Mutating a minibinder against an Aquirufa transposase domain

The target is the transposase IS200-like domain-containing protein from Aquirufa.

Target sequence: MNMSDSLIQIYVHAVWTTKNREPFILPELKDPLCKHIQAELEKMNCQLIIINSMPNRIHCLFSICSTKSISFIIKQIKGSSSRYINLQYSPPNKLEWQIGYAAFSVSKLALNKVYEYIKFQHDIHGFKSMDNK

Starting binder: NEDEDDLLGDYNMILDVEGKEYIVEARNKSFKDIEVEIEEGLSAEEKEAILKLLKSLDFKAIQ

Co-folded model of the target and the binder:
Amino acid sequence: MNMSDSLIQIYVHAVWTTKNREPFILPELKDPLCKHIQAELEKMNCQLIIINSMPNRIHCLFSICSTKSISFIIKQIKGSSSRYINLQYSPPNKLEWQIGYAAFSVSKLALNKVYEYIKFQHDIHGFKSMDNK
Amino acid sequence: NEDEDDLLGDYNMILDVEGKEYIVEARNKSFKDIEVEIEEGLSAEEKEAILKLLKSLDFKAIQ
């Protein structure tokens, strides 16, 4: 009975990096990586709100409507995403995640600020990109 | 444009450090400064591993 007849609004901001912070996430891998993570979250009854991928780091904000633990969800998306990228794209440097992550609960009132924080990670890394259409 | 906002105030975060989970307190002084408090009861090895993870994620540690 984990359907919408129970109103569950739990939001999580998760952060993890590549092994040794190596820049394994090439620009062409960004979209397929983020799309894969979204699909994996949806399989677990979670909904991606925003994701931003830097060359060595992922910031992800998602909602949970599941009884699965936060640790299970994050380990699942990390594990499946590295396997997917490596098998599908065979990058010259194999994508490996560092062991570990940070996860924060986010109140509904804080969602917009966390969303903007994640969106502007490009600015921290260099300059803002206007890549939406 | 906001300097400090209670919307990102104090909260707990879960750190997974080499398969072991820690619950730590985090404080947000601004969007670019999130401070994490490390408990004194942890071993030196545990503190070092936590500090390494926090630094790799661009978080500040206090204590």
């Amino acid at each position: 009975m984990n359907m919408s007849d129970s109103l569950i609004q739990i939001y999580v901001h998760a952060v993890w990096t590549t092994k040794n912070r190596e820049p394994f996430i090439l620009p062409e891998l960004k979209d397929p990586l983020c799309k894969h993570i979204q699909a994996e979250l949806e399989k677990m009854n979670c909904q991606l709100i925003i994701i931003n991928s830097m060359p060595n780091r992922i910031h992800c904000l998602f909602s949970i409507c599941s009884t699965k633990s936060i640790s299970f969800i994050i380990k699942q998306i990390k594990g499946s995403s590295s396997r997917y990228i490596n098998l599908q794209y065979s990058p010259p440097n194999k994508l490996e995640w560092q062991i570990g992550y940070a996860a924060f609960s986010v109140s509904k009132l804080a969602l917009n600020k966390v969303y903007e924080y994640i969106k502007f990670q490009h600015d921290i890394h260099g300059f803002k990109s206007m890549d939406n259409k | 444009n906001e300097d400090e906002d209670d919307l990102l105030g104090d909260y707990n975060m879960i750190l997974d450090v080499e398969g072991k989970e820690y619950i730590v307190e985090a404080r947000n002084k601004s969007f670019k400064d999130i401070e994490v408090e490390i408990e004194e009861g942890l071993s030196a090895e545990e503190k070092e591993a936590i500090l390494k993870l926090l630094k790799s994620l661009d978080f500040k540690a206090i204590q």

Every structure and outcome here comes from computational prediction, and none has been measured.

Following I14F/S56E/L57Y, the complex shows impaired predicted binding. These swaps put an aromatic ring on the binder's first strand, and an acid and another ring on its helix. Neither the start nor the mutant settles into a reliable pose, so contacts cannot explain the drop. The starting binder remains the current lead.

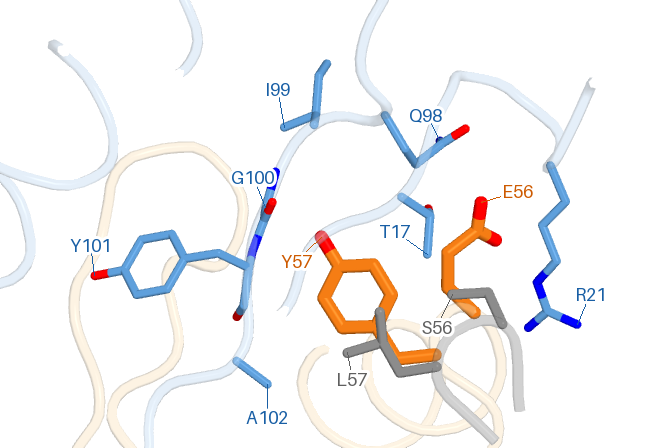
L57Y and S56E near target R21, Y101 and A102, with old side chains in gray, new ones in orange and target residues in blue. Only one of the repeated predictions is pictured each time, with dashes for its possible hydrogen bonds; a bond that most other predictions lack is treated as absent in the text.

Introduce Y11Q/N12D/G19A and what you get is a decline in predicted binding. The first strand loses a ring and gains a negative charge, and a loop gives up a flexible glycine. There is still no trustworthy pose to interpret, and the swaps are dropped.

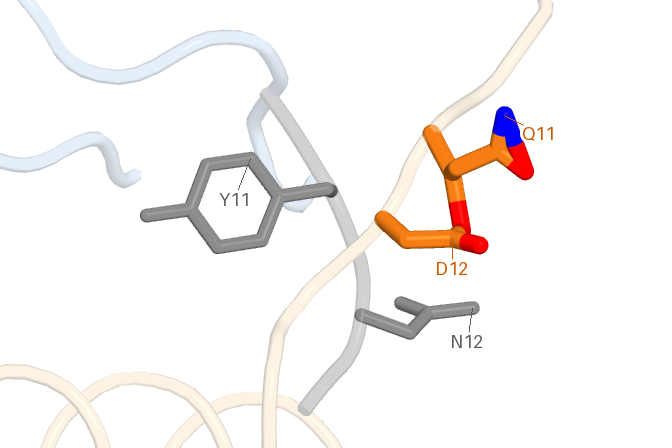
N12D and Y11Q, with the old binder laid onto the new pose and no target residue near enough to draw.

As for Y11M/M13A/S56E, this mutant is predicted to bind far more tightly. A defined pose appears: on the binder's first strand, M11 rests against target S105 and A13 against target F104, while the backbone of E56 in the helix hydrogen-bonds to target R21. Smaller side chains may let the strand approach the target, though no swap can be credited alone. This becomes the current lead.

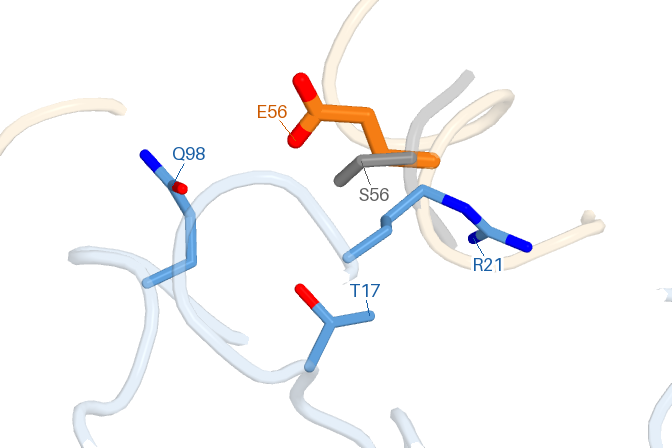
S56E with target T17, R21 and Q98.

Let's talk about N28Q/K32R. It helps predicted binding. On the binder's second strand, N28 only grazes target K113 and V114, whereas Q28 lies against target Y117 and hydrogen-bonds to it. In the following loop, K32 brushes target Y117 and F120, while R32 reaches target H125. Binder F31 gains a backbone hydrogen bond to target Y117 and contact with D131, binder D16 forms a salt bridge with target K75, and binder M11 leaves target S105. Glutamine's extra reach plausibly contributes, and both swaps are carried forward.

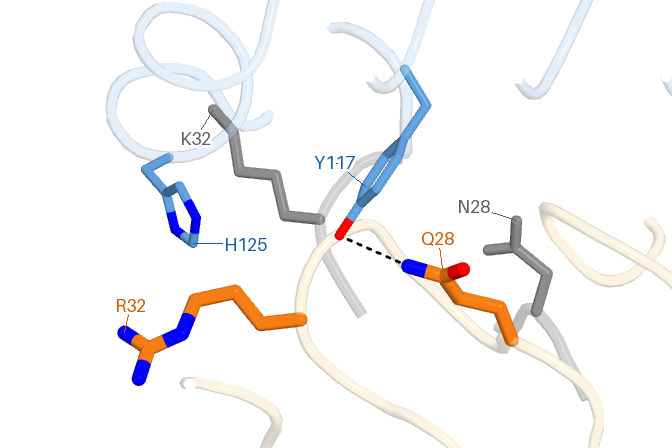
K32R and N28Q with target Y117 and H125, the old binder laid onto the new pose.

Carrying L8W/M11R/A13F, the binder is expected to attach much less firmly. Its loop residue L8 sits against target A110 and V114, while tryptophan spreads over K113, V114 and Y117. On the strand, arginine loses the contact M11 makes with target F104, although F13 still touches that ring. Added charge and bulk may suit this hydrophobic patch poorly. The current lead stands.

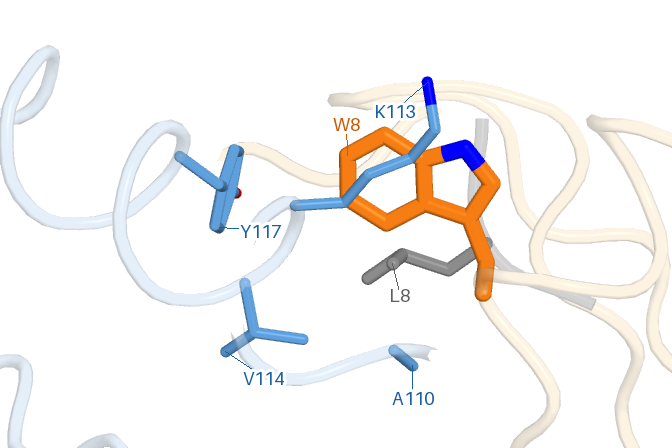
L8W with target A110, K113, V114 and Y117.

Following D16E/E18N/F59I, the modelled complex shows weaker binding. On the binder's strand, E16 preserves the salt bridge to target K75 and the backbone pairing with Y101. In the loops, N18 loses a faint contact with target Q98 and I99, and I59 keeps target F104 but misses V15, which phenylalanine reaches. Binder F31 also comes off target Y117. The lost packing may be the cost, and none of these swaps is kept.

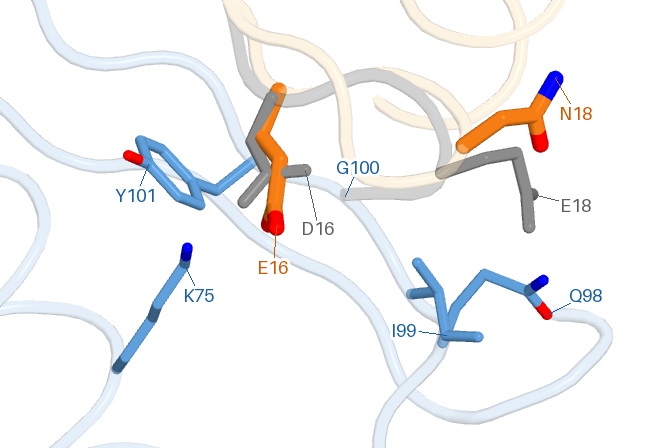
D16E and E18N with target K75, Q98, I99, G100 and Y101.

Introduce D3L/L7A/L53S and you get a steep decline in computed binding. In the binder's opening loop, L3 picks up a glancing contact with target Y117, and A7 loses one with target K113. In the helix, S53 no longer skims target G100 and Y101. Elsewhere, binder D16, F31 and R32 lose target K75, D131 and H125, respectively. The direct changes seem too small for the result, so perhaps the leucines support the binder's own shape. The current lead is unchanged.

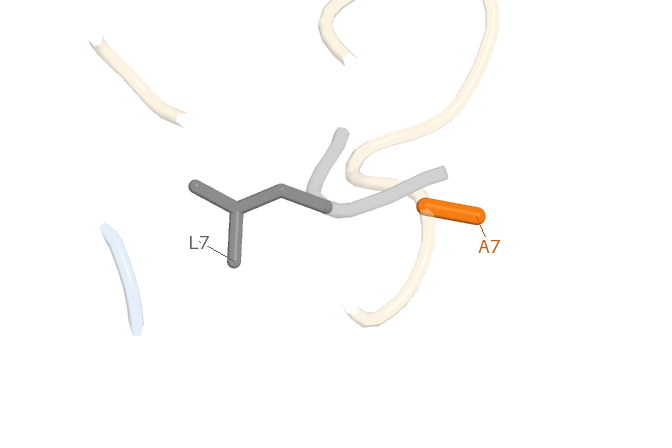
L7A, with the old binder laid onto the new pose and no target residue near enough to draw.

With D6E/I14L/D33T on this binder, the prediction is tighter binding. On the first strand, L14 does what isoleucine does, touching target I70 and pairing its backbone with A103. E6 gives up a faint loop contact with target K113, and position 33 on the third strand has no lasting contact either way. Binder F31 trades target D131 for Q121, while binder D16 loses its salt bridge to target K75 and binder E21 its hydrogen bond to target Y101. The contacts do not readily explain the gain, but this mutant becomes the current lead.

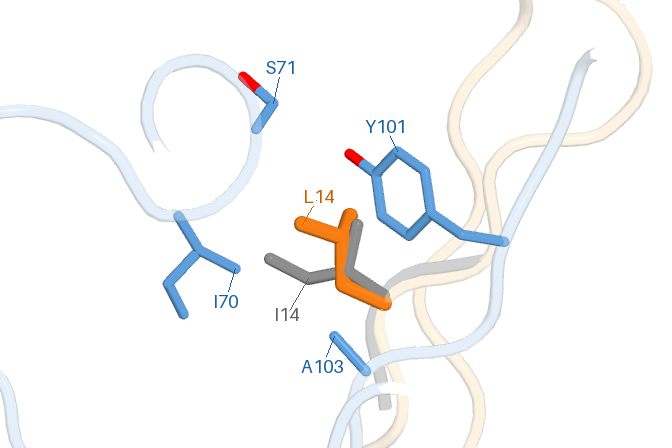
I14L with target I70, S71, Y101 and A103.

Consider L7I/F31R/F59L. It badly hurts predicted binding. All the swaps lie in binder loops. F31 nestles against target Y117, Q121 and I124, whereas arginine only skims E116 and Y117. I7 loses the backbone hydrogen bond that L7 makes to target K113, while L59 keeps target F104. Binder L8 also leaves target V114, and binder Q28 loses its hydrogen bond to target Y117. A charged, flexible side chain probably cannot replace a flat ring on this target helix. The swaps are discarded.

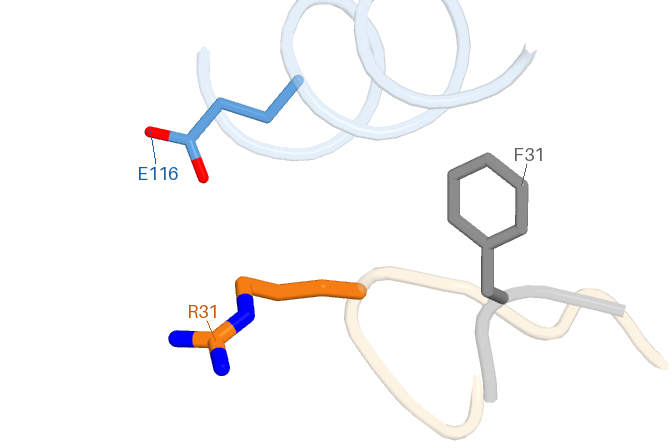
F31R with target E116, the old binder laid onto the new pose.

Carrying L14K/L57A, the binder is predicted to hold on far less firmly. K14 preserves the strand's backbone pairing with target A103 but loses leucine's contact with I70. In the binder's helix, L57 fits against target V15, W16 and A102, whereas alanine touches V15 and F104. The pose shifts, and binder Q28 comes off target Y117. Either swap could be responsible, since each removes hydrophobic packing, and neither is kept.

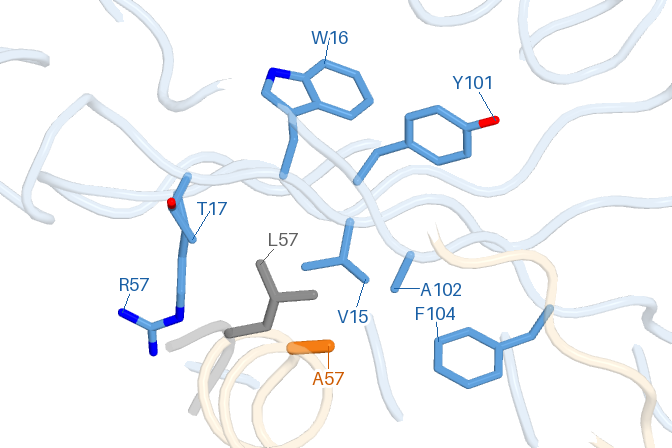
L57A with target V15, W16, A102 and F104.

Following N1D/G9V/F31R, the complex shows reduced predicted binding. The binder's first residue makes no lasting contact before or after, and V9 adds a loop contact with target A110. R31 forms a salt bridge with target E116 in place of the ring's packing, while binder L8 and Q28 lose target V114 and Y117, respectively. The new contacts apparently do not repay those losses, and the current lead stays.

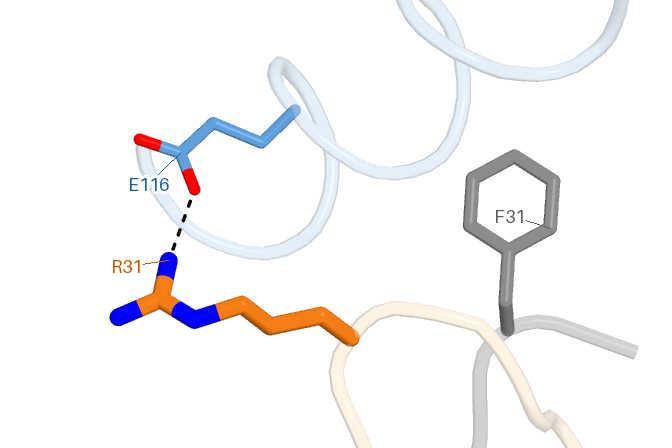
F31R beside target E116, with the old binder superposed on the new pose.

Introduce D5E/R27V/F31R and the result is a large fall in predicted binding. In the current lead, neither D5 in the opening loop nor R27 on the second strand holds the target, yet the mutant has no dependable pose at all. Losing the F31 ring may contribute, but other mutants with R31 still dock, so the accompanying swaps probably matter too. All are set aside.

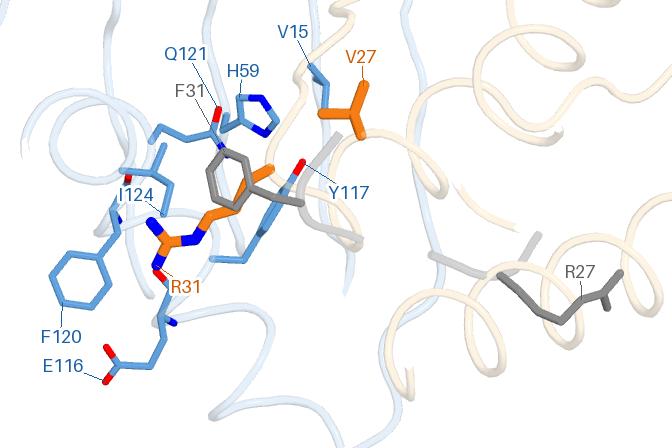
F31R and R27V with target E116, Y117, F120, Q121 and I124, the mutant laid onto the earlier design's pose.

As for L7I/A61P/Q63N, the modelled binder holds the target much more loosely. I7 grazes target L109 instead of hydrogen-bonding to K113. Binder L8 leaves target V114, and binder Q28 and F31 lose their hydrogen bonds to target Y117. Binder positions 61 and 63 make no persistent contact in either form. Beta-branched isoleucine may redirect the opening loop, or proline may distort the last strand. The current lead is retained.

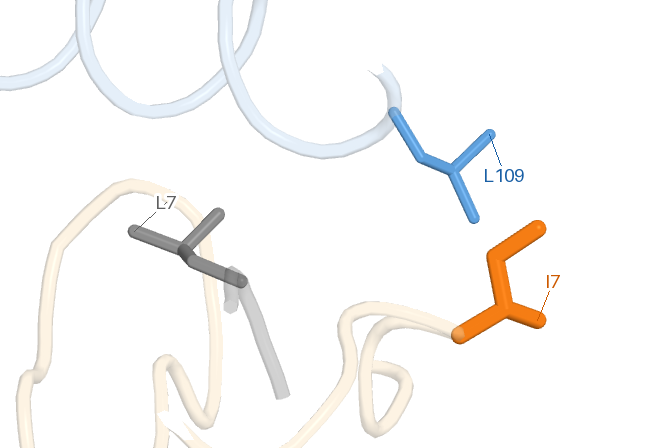
L7I with target L109, the old binder laid onto the new pose.

Let's look at L7I/F31R. It greatly harms predicted binding. Binder I7 again loses target K113, R31 exchanges the ring's contacts for a salt bridge to target E116, and Q28 loses its hydrogen bond to target Y117. Binder F59 is intact here, so these loop swaps suffice for a large drop without F59L. Neither goes forward.

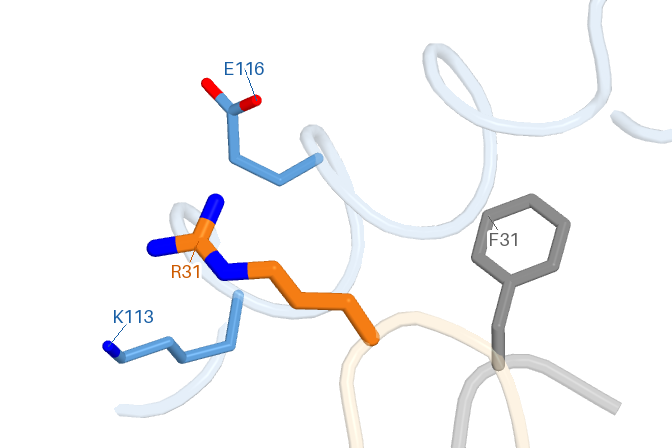
F31R with target K113 and E116, the old binder laid onto the new pose.

Carrying A13L/D58G/F59L, the binder is expected to attach far more weakly. In the current lead, A13 on the strand and F59 in the loop both touch target F104, while D58 forms salt bridges with target R21 and R57. The mutant cannot be placed reliably. Glycine removes the charge that matches those arginines, and leucine may crowd position 13, but the effects cannot be separated. The swaps are dropped.

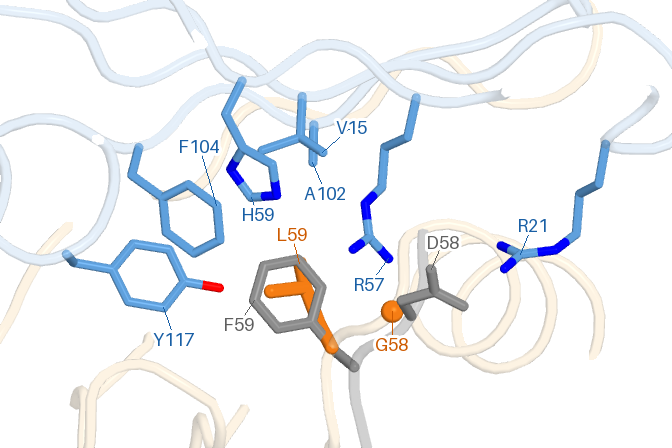
D58G and F59L with target V15, R21, R57 and F104.

Following F31R/F59L, the complex shows severely impaired predicted binding. Binder L59 still touches target F104, but R31 merely brushes target E116 and Y117, and binder L8 and Q28 lose target V114 and Y117, respectively. New contacts, including binder E18 with target I99 and binder A26 with target F104, do not appear to compensate. The large drop therefore does not require L7I either, which points toward F31R, although that swap is never made alone. The current lead stands.

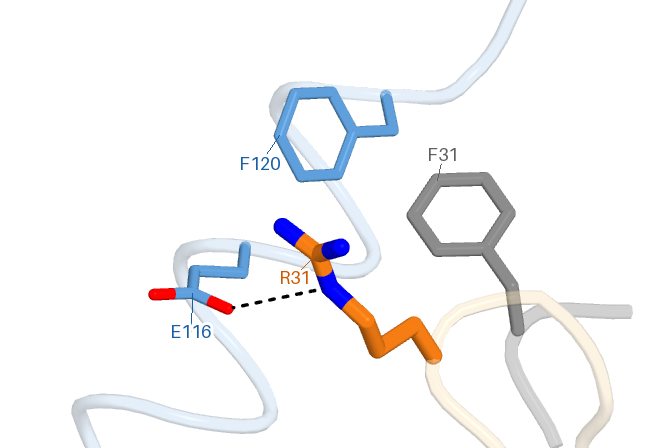
F31R with target E116 and F120, the old binder laid onto the new pose.

The best design overall combines Y11M/M13A/S56E, N28Q/K32R and D6E/I14L/D33T. It has a confidently modelled interface and is predicted to bind far better than the start.

Final binder: NEDEDELLGDMNALLDVEGKEYIVEARQKSFRTIEVEIEEGLSAEEKEAILKLLKELDFKAIQ

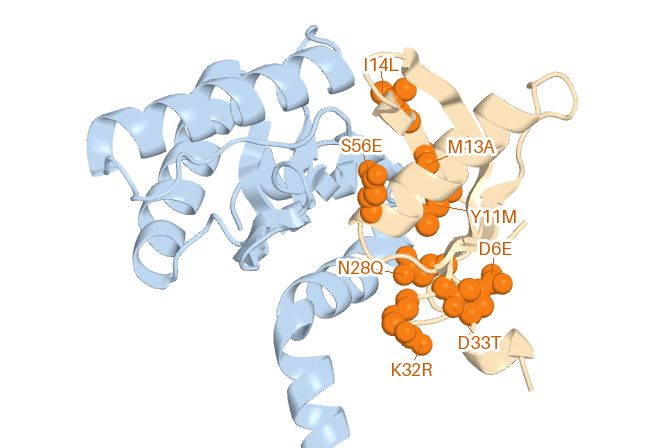
The whole final complex, with the target in pale blue, the binder in pale orange and side chains that differ from the start as orange spheres.

The predictions favor a binder strand that pairs with the target's, using the backbones of binder N12, L14 and D16 against target S105, A103 and Y101. Around it they favor nonpolar side chains: binder M11, a small A13, I34 and F59 around target F104, binder L14 on target I70, and binder L57 against target V15, W16 and A102. An acid at binder position 58 complements target R21 and R57, whereas the salt bridge to target K75 appears dispensable.

Along the target helix running through K113 and I124, the predictions favor leucines at binder positions 7 and 8, a glutamine at 28 that hydrogen-bonds to target Y117, and a phenylalanine at 31. They disfavor mutants with positive charge at binder positions 11, 14 or 31, bulk at 13, isoleucine or alanine at 7, or trimmed side chains at 57 through 59. Because the swaps come in groups, each of these preferences is an inference, with the most repeated support for keeping the ring at binder position 31.